# Antibody Fv variants against an acylphosphatase

## The starting design

The starting design was an antibody Fv modelled against an acylphosphatase from Alphaproteobacteria, lying across a target loop and the helix that follows it.

Target sequence: MKSVHVIISGRVQGVWFRAWTQKKAMALGLTGWVKNRPDGKVEALFSGPTDQVETMLKNCQKGPPLARVDSIEQSPADAPESSEFSLLRPD

Starting design: VH: QVELVQSGAEVKKPGESLKISCKGSGYTFTDYLIGWVRQAPGKGLEWMGEIFPETGFIEYSPSFQGQVTISADKSISTAYLQWSSLKASDTAMYYCARSDFETGGYDYWGQGTLVTVSS VL: DIALTQPASVSGSPGQSITISCTGTSSDGGTIIVVSWYQQHPGKAPKLMIYEASKRPSGVSNRFSGSKSGNTASLTISGLQAEDEADYYCSSHTDLSEVTVFGGGTKLTVL

Co-folded model of the target and the binder:
């Protein structure tokens, strides 16, 4: 089991990044969340089996076809309280 | 063959509720977004919002946020547009359309549902 | 909010080329992205003609082409035919959200 917090930079808002992320994470059986940041980045938490979290991170390097992912910052995180993969509002 | 079939025309009075439907067939419904577009008589197209039925992701136009509810039932490949209290200004043609968020365009459209709201 | 401005009408003769512009303005500082063009004949649903500013769906004539420079997108119809007479709408997201806006529409008349 692995839980990772990520900050994704590039042209990542306005391109369905959140909807794409939710679809991919749910298909991998991951829990967590995704949201848009006010600074134009996408923020997410991925939690689940280590191989599936690593697959999700690899998928995020490309993103949805209309996105341009410039960088992904990763940090360790605590597991989410929910068993879902949610879209969150910006803080 | 991809097809979006909408529910039939509606004639309603102000204050009544309404839920219209859009059923997709000939494709994997949960791979696509469904958008709703309004066209008042003699007017242009207005985007109302869209839903990704697989996840329940919804985005609304600011002009329609809180005015309508968009939903879907993926088990029957159907999206919905719903009003709790219709106004005369809701008289319009309502289209559903699908988009592949990988391409970004609405490539197939329903036939439209005419909603008429009058006293 | 973003607004898309199109000319109200354009006209051309059969065989000519015409261009319809779509210019974005935004109070949020956003730019147009994910630009599409739709053709609508009277009484019919819209039909997608161009997506991603310049790409044609399968089955759309190569007489239709699209481009984008800055916050202005263009639809060009070459070899104009009578059946091209219709209303044309552009649409875009902003680069800040998936909120979509349609332009006001352009009536194309073929003389």
């Amino acid at each position: 089991m692995k839980s990772v917090h990520v900050i994704i930079s590039g042209r990542v808002q306005g391109v369905w990044f959140r909807a794409w992320t939710q679809k991919k994470a749910m298909a991998l059986g991951l829990t967590g969340w995704v949201k848009n940041r006010p600074d134009g980045k996408v923020e997410a938490l991925f939690s689940g089996p280590t191989d599936q979290v690593e697959t999700m991170l690899k998928n995020c390097q490309k993103g949805p076809p209309l996105a341009r992912v410039d960088s992904i910052e990763q940090s360790p995180a605590d597991a989410p309280e929910s068993s879902e993969f949610s879209l969150l509002r910006p803080d | 063959q991809v097809e979006l079939v909408q529910s039939g025309a509606e004639v309603k009075k102000p204050g009544e509720s309404l839920k219209i439907s859009c059923k997709g067939s000939g494709y994997t419904f949960t791979d696509y977004l469904i958008g709703w577009v309004r066209q008042a008589p003699g007017k242009g197209l207005e985007w109302m919002g869209e839903i990704f039925p697989e996840t329940g992701f919804i985005e609304y136009s600011p002009s329609f946020q809180g005015q309508v509810t968009i939903s879907a039932d993926k088990s029957i490949s159907t999206a919905y547009l719903q009003w709790s209290s219709l106004k005369a200004s809701d008289t319009a043609m309502y289209y559903c359309a699908r988009s592949d968020f990988e391409t970004g365009g609405y490539d197939y459209w329903g036939q439209g549902t005419l909603v008429t709201v009058s006293s | 909010d973003i607004a898309l401005t199109q000319p109200a009408s354009v006209s051309g003769s059969p065989g000519q080329s015409i261009t319809i512009s779509c210019t974005g303005t935004s109070s949020d500082g956003g730019t147009i992205i994910v630009v599409s063009w739709y053709q609508q004949h009277p009484g019919k649903a819209p039909k997608l003609m161009i997506y991603e500013a310049s790409k044609r769906p399968s089955g759309v004539s190569n007489r239709f082409s699209g481009s984008k420079s800055g916050n202005t997108a263009s639809l060009t119809i070459s070899g104009l035919q009578a059946e091209d007479e219709a209303d044309y709408y552009c649409s875009s997201h902003t680069d800040l959200s998936e909120v979509t806006v349609f332009g006001g529409g352009t009536k194309l008349t073929v003389l």

All structures and binding outcomes here were computed, not measured. Numbering is sequential along each chain; antibody residues are marked heavy or light, and unmarked residues belong to the target.

Target Trp16 sat among heavy Leu33, heavy Phe101, light His93 and light Glu98, and hydrogen-bonded to heavy Glu50. CDR-L3 held the backbone of the same target loop. Along the helix, heavy Asp31 formed a salt bridge with target Lys23, while heavy Phe52, Thr55 and Phe57 supplied packing. Heavy Glu102 lay against target Pro65, and light Val34 and Glu52 against Leu66.

Each trial edited the best design so far, called the parent sequence.

## Trial 1: light E98D

Light Glu98 in CDR-L3 hydrogen-bonded to the backbone of target Gly14, Val15 and Trp16, packed against Gly14 and Trp16, and formed a salt bridge with Arg18. Shortening it to aspartate was predicted to be harmless but no real help, so the parent sequence stood. The same contacts remained, suggesting that either carboxylate could reach the loop.

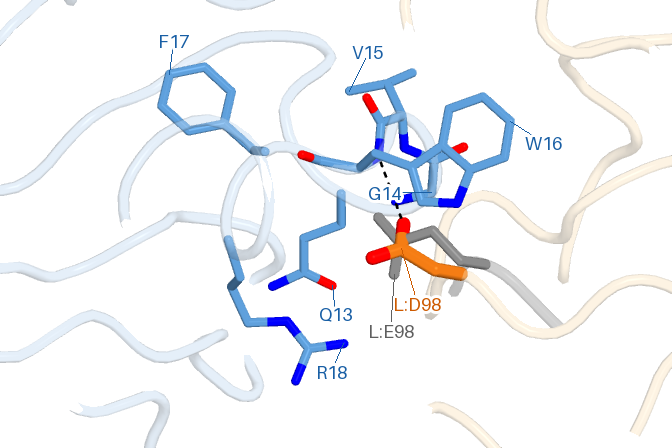
Light E98D, with the old side chain gray, the new one orange and target residues Gly14, Val15, Trp16 and Arg18 among those in blue. These views use one predicted model apiece and draw its polar contacts as dashes; a bond that most other predictions lack is treated as absent in the text.

## Trial 2: light I33E

Light Ile33 in CDR-L1, which rested against target Gly14, became glutamate. The variant was predicted to bind far worse and was dropped. It could not be placed reliably on the target, leaving no contacts to interpret. Possibly a charge was costly where a hydrocarbon had covered the loop.

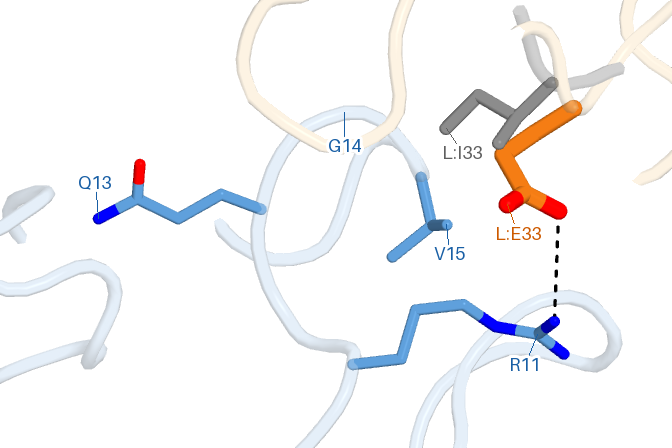
Light I33E with target Arg11, Gln13, Gly14 and Val15.

## Trial 3: light D95N

Asparagine replaced light Asp95, a CDR-L3 residue that only grazed target Gln13 and Gly14. Predicted binding was essentially unchanged, and the edit was not kept. The amide made the same marginal contacts, so the charge here probably mattered little.

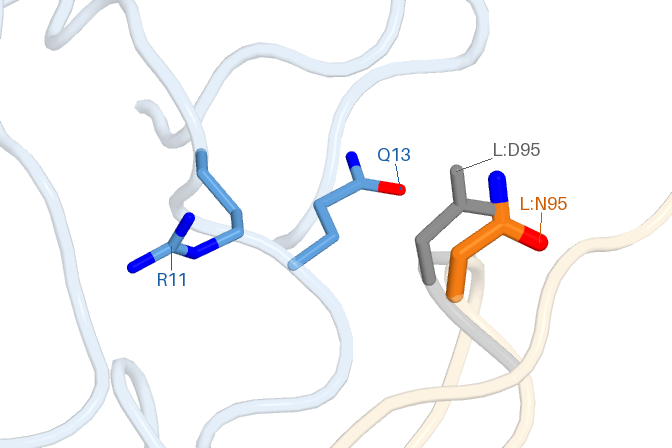
Light D95N beside target Arg11 and Gln13.

## Trial 4: heavy G104Q

Heavy Gly104 in CDR-H3 lay just within reach of target Trp16 and Leu66. Glutamine there was predicted to impair binding, and the parent sequence stayed. No dependable arrangement of the complex emerged. The antibody loop may need glycine's small size or backbone freedom.

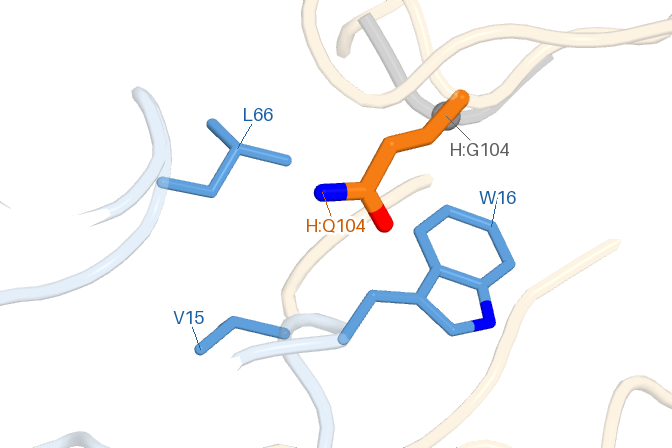
Heavy G104Q with target Val15, Trp16 and Leu66.

## Trial 5: heavy T103F

The neighbouring heavy Thr103, in faint contact with target Leu66, was changed to phenylalanine. This was predicted to be very harmful and was discarded. The binding position was again uncertain, so contacts offered no explanation, although a bulky ring might have disturbed the shape of CDR-H3.

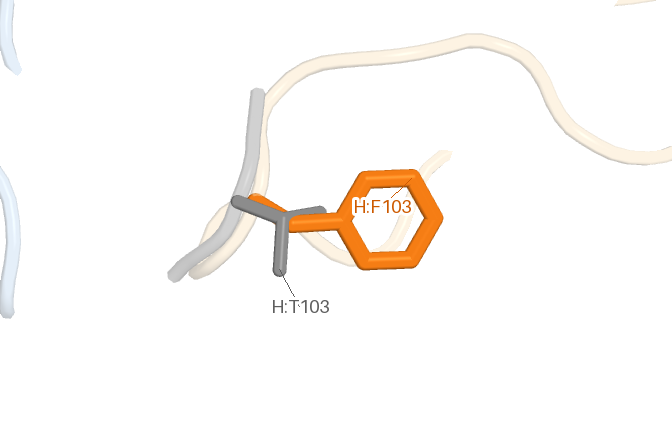
Heavy T103F, with no target residue near enough to be drawn.

## Trial 6: heavy L33F

Heavy Leu33 in CDR-H1, packed against target Trp16, was changed to phenylalanine. The edit was predicted to improve binding and entered the parent sequence. The ring kept the Trp16 contact and also reached target Ala19, probably filling nonpolar space between the loop and the helix.

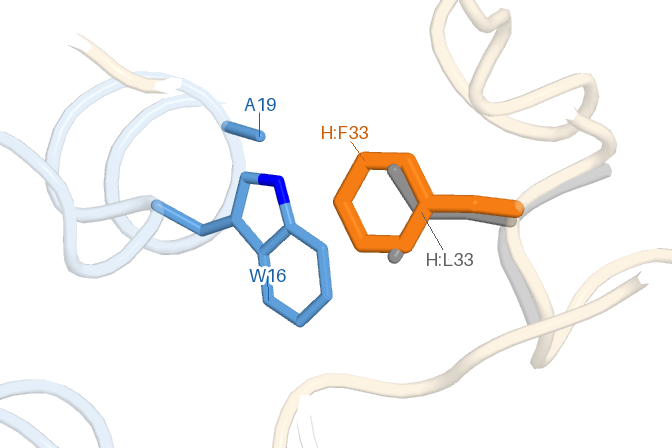
Heavy L33F beside target Trp16 and Ala19.

## Trial 7: light E98D

Aspartate replaced light Glu98 again, now with heavy Phe33 present. The glutamate still bonded to the target backbone from Gly14 to Trp16, lay against Gly14 and Trp16, and paired with Arg18. This time the variant was predicted to bind better, and it became the parent sequence.

Light Asp98 retained the hydrogen bonds and salt bridge, giving up only the packing against Gly14. These contacts did not explain the gain. The difference from trial 1 suggested that the shorter acid's value depended on heavy Phe33, which also touched target Trp16.

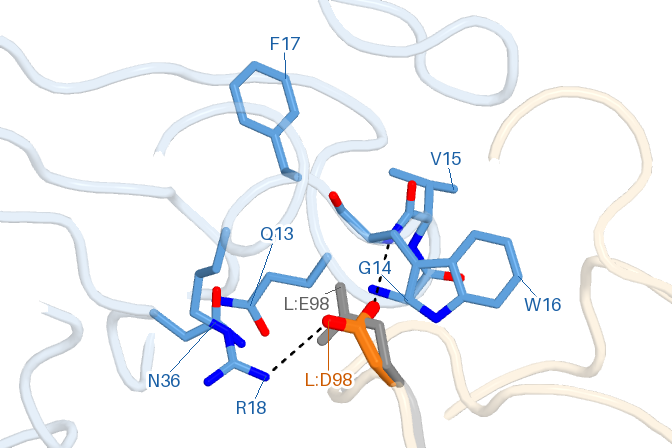
Light E98D with the target stretch from Gln13 to Arg18 and target Asn36.

## Trial 8: light H93F

Light His93 in CDR-L3 hydrogen-bonded to the backbone of target Gly14 and pressed against Gly14 and Trp16. Phenylalanine in its place was predicted to impair binding severely and was not retained.

The ring preserved that packing but could not form the hydrogen bond. Heavy Phe101 also lost contact with target Pro65, and light Ile33 with Gly14. A backbone group left without its partner, together with a shifted fit, was the likely cost.

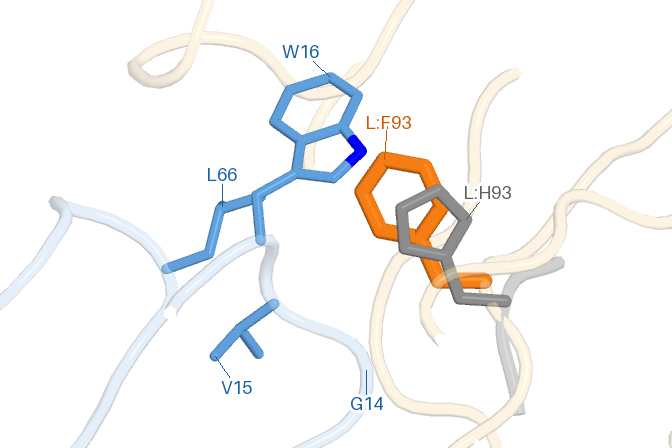
Light H93F among target Gly14, Val15, Trp16 and Leu66.

## Trial 9: heavy D31I

Heavy Asp31 in CDR-H1, salt-bridged to target Lys23 at the start, only brushed it in this parent sequence. The change to isoleucine was predicted to be harmful and was set aside. Contact with Lys23 stayed marginal, but an acid may have offered longer-range attraction to the lysine.

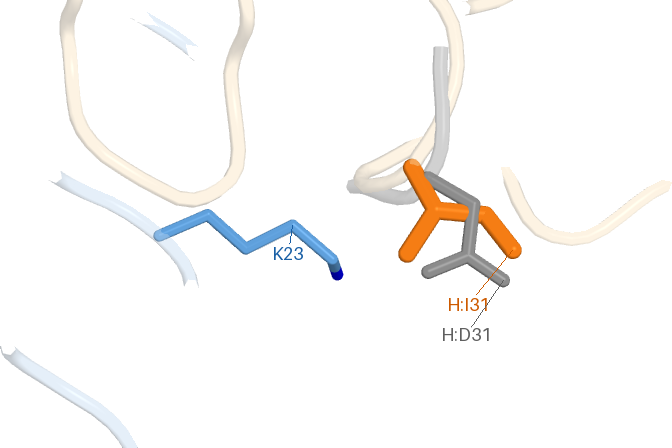
Heavy D31I near target Lys23.

## Trial 10: heavy T55S

Heavy Thr55 in CDR-H2 hydrogen-bonded to target Gln22 and nestled against Gln22, Lys23 and Met26 on the helix. With serine there, the design was predicted to bind far worse, so threonine stayed.

Serine kept both interactions with Gln22 but lost Lys23 and Met26, and heavy Glu50 no longer packed against target Trp16. Threonine's methyl group apparently helped seat the antibody in a way the hydroxyl alone could not.

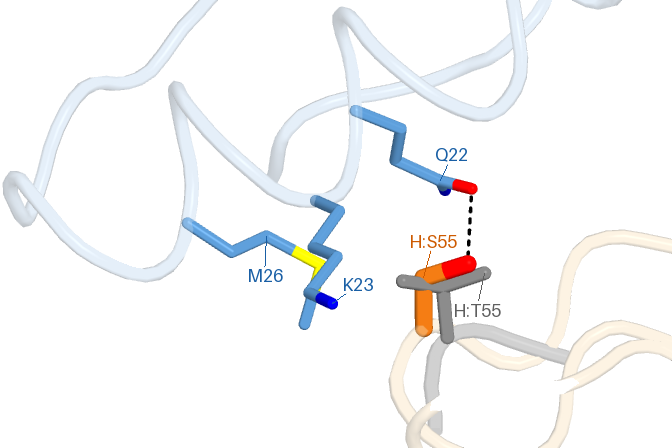
Heavy T55S with target Gln22, Lys23 and Met26.

## Trial 11: heavy T55M

Methionine next replaced heavy Thr55, with its bond to target Gln22 and its helix packing. Binding was predicted to suffer, and the edit was dropped. Methionine covered Gln22, Lys23 and Met26 and added Ala19, but lacked the hydrogen bond. Broader packing seemingly did not make up for that loss.

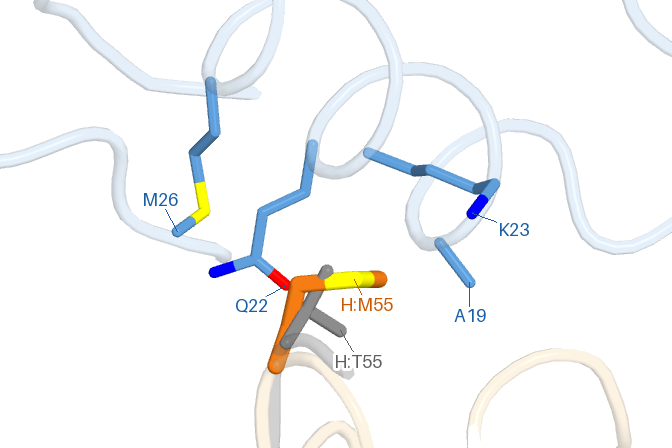
Heavy T55M with target Ala19, Gln22, Lys23 and Met26.

## Trial 12: heavy T55E

Heavy Thr55, still against target Gln22, Lys23 and Met26, became glutamate. This too was predicted to impair binding, leaving the parent sequence unchanged.

Glutamate touched Gln22 and Lys23 but lost Met26 and the hydrogen bond. Elsewhere, light Ser97 gained a backbone-to-backbone hydrogen bond with target Gly14. Together, the edits at heavy Thr55 suggested that the site favored a hydroxyl and compact packing in one residue.

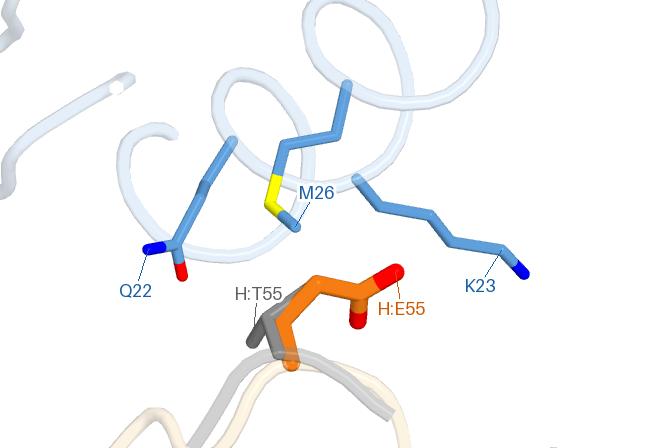
Heavy T55E beside target Gln22, Lys23 and Met26.

## Trial 13: heavy G104I

Isoleucine replaced heavy Gly104, which scarcely met target Trp16 and Leu66. The variant was predicted to bind worse and was not carried forward.

The new side chain packed against Val15, Trp16 and Leu66, and light Asp98 gained packing with target Gly14, so the contacts did not account for the decline. As with glutamine, a side chain here may have strained CDR-H3.

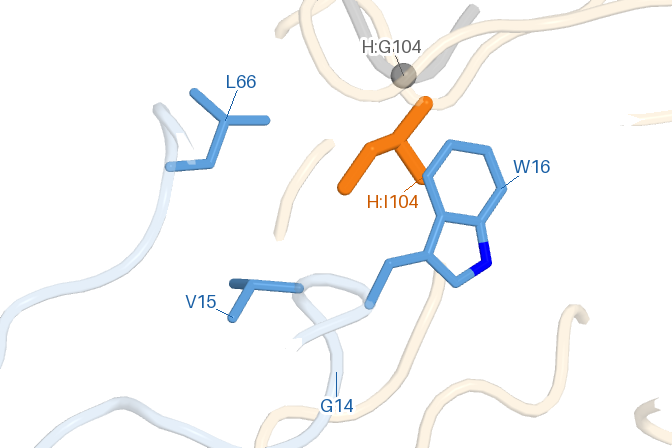
Heavy G104I among target Gly14, Val15, Trp16 and Leu66.

## Trial 14: heavy D100E

Heavy Asp100 in CDR-H3 made only glancing contact with target Trp16. Lengthening it to glutamate was predicted to be harmful, and aspartate was kept.

Glutamate found no stable target contact. Heavy Glu50 and heavy Phe101 lost their packing against Trp16, and the latter also left Pro65. Meanwhile, light Val34 gained packing with Trp16 and light Asp98 with Gly14. The aspartate may have acted indirectly by positioning its own loop.

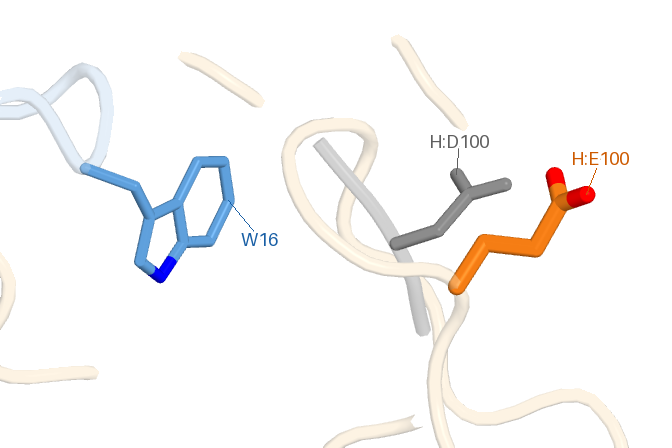
Heavy D100E near target Trp16.

## Trial 15: heavy F101L

Heavy Phe101 in CDR-H3 spanned target Trp16, Ala19, Trp20 and Pro65. Leucine was predicted to weaken binding greatly and was rejected.

It reached the tryptophans but not Ala19 or Pro65. Packing also lapsed between heavy Glu50 and Trp16, and between light His93 and Gly14. This broad hydrophobic patch probably needed the larger, flat ring.

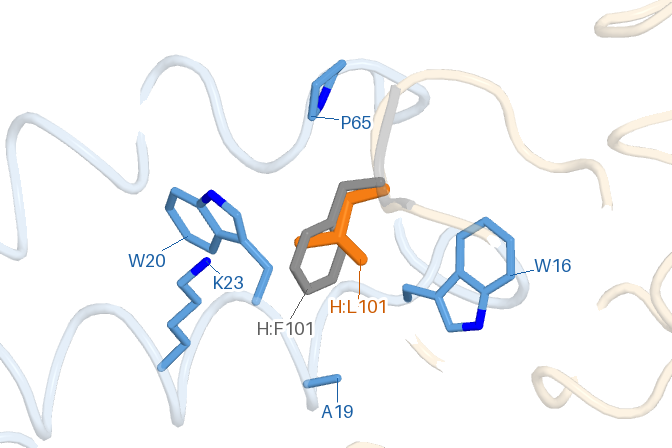
Heavy F101L with target Trp16, Ala19, Trp20, Lys23 and Pro65.

## Trial 16: light H93T

Threonine replaced light His93, which bonded to the backbone of target Gly14 and lay against Gly14 and Trp16. The variant was predicted to bind far better and became the parent sequence.

Light Thr93 preserved those contacts, while light Ile33 reached target Arg11 and light Val34 reached Trp16. Heavy Glu50 and light Asp98 lost their packing against Trp16, and the latter also lost its bond to that residue's backbone. A smaller polar side chain may have let CDR-L1 settle closer while keeping the hydrogen bond that phenylalanine could not make.

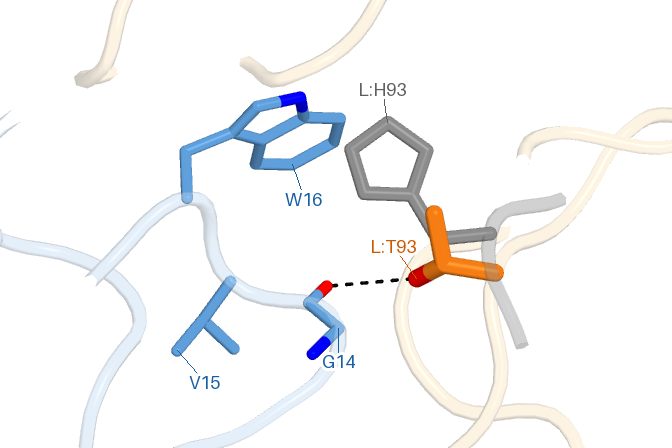
Light H93T beside target Gly14, Val15 and Trp16.

## The resulting design

The best design overall carried heavy L33F + light H93T + light E98D. It was predicted to bind far better than the start, with a confidently modelled interface that included salt bridges from heavy Glu54 to target Lys23 and from heavy Glu59 to target Arg18.

Final design: VH: QVELVQSGAEVKKPGESLKISCKGSGYTFTDYFIGWVRQAPGKGLEWMGEIFPETGFIEYSPSFQGQVTISADKSISTAYLQWSSLKASDTAMYYCARSDFETGGYDYWGQGTLVTVSS VL: DIALTQPASVSGSPGQSITISCTGTSSDGGTIIVVSWYQQHPGKAPKLMIYEASKRPSGVSNRFSGSKSGNTASLTISGLQAEDEADYYCSSTTDLSDVTVFGGGTKLTVL

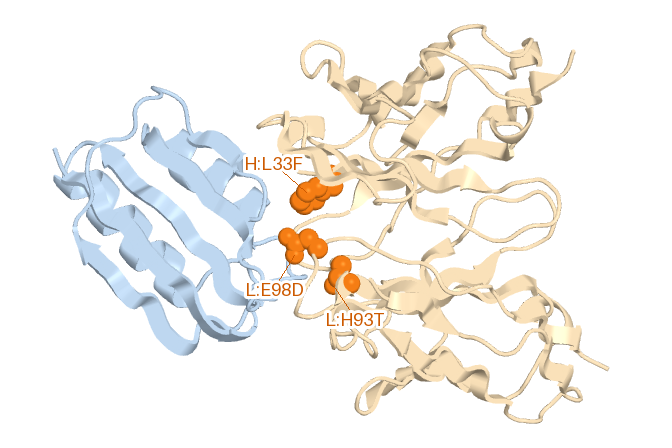
The whole final complex, with the target pale blue, the antibody pale orange and the side chains that differ from the start as orange spheres.

## What this target wants from a binder

The predictions favored aromatic rings over leucine at heavy positions 33 and 101, covering the hydrophobic surface around target Trp16 and Ala19. The target loop's backbone was best served by polar partners: a small hydrogen-bonding residue at light 93, and an acid at light 98 that also paired with Arg18. Aspartate was preferred there once heavy Phe33 was present. On the helix, threonine at heavy 55 best combined a bond to target Gln22 with packing against Lys23 and Met26.

The predictions disfavored an acid at light 33, a nonpolar ring at light 93, isoleucine in place of the acid at heavy 31, and larger residues at heavy 100, 103 and 104. Those CDR-H3 positions hardly met the target, yet every enlargement tried was predicted to impair binding, even when it added contacts.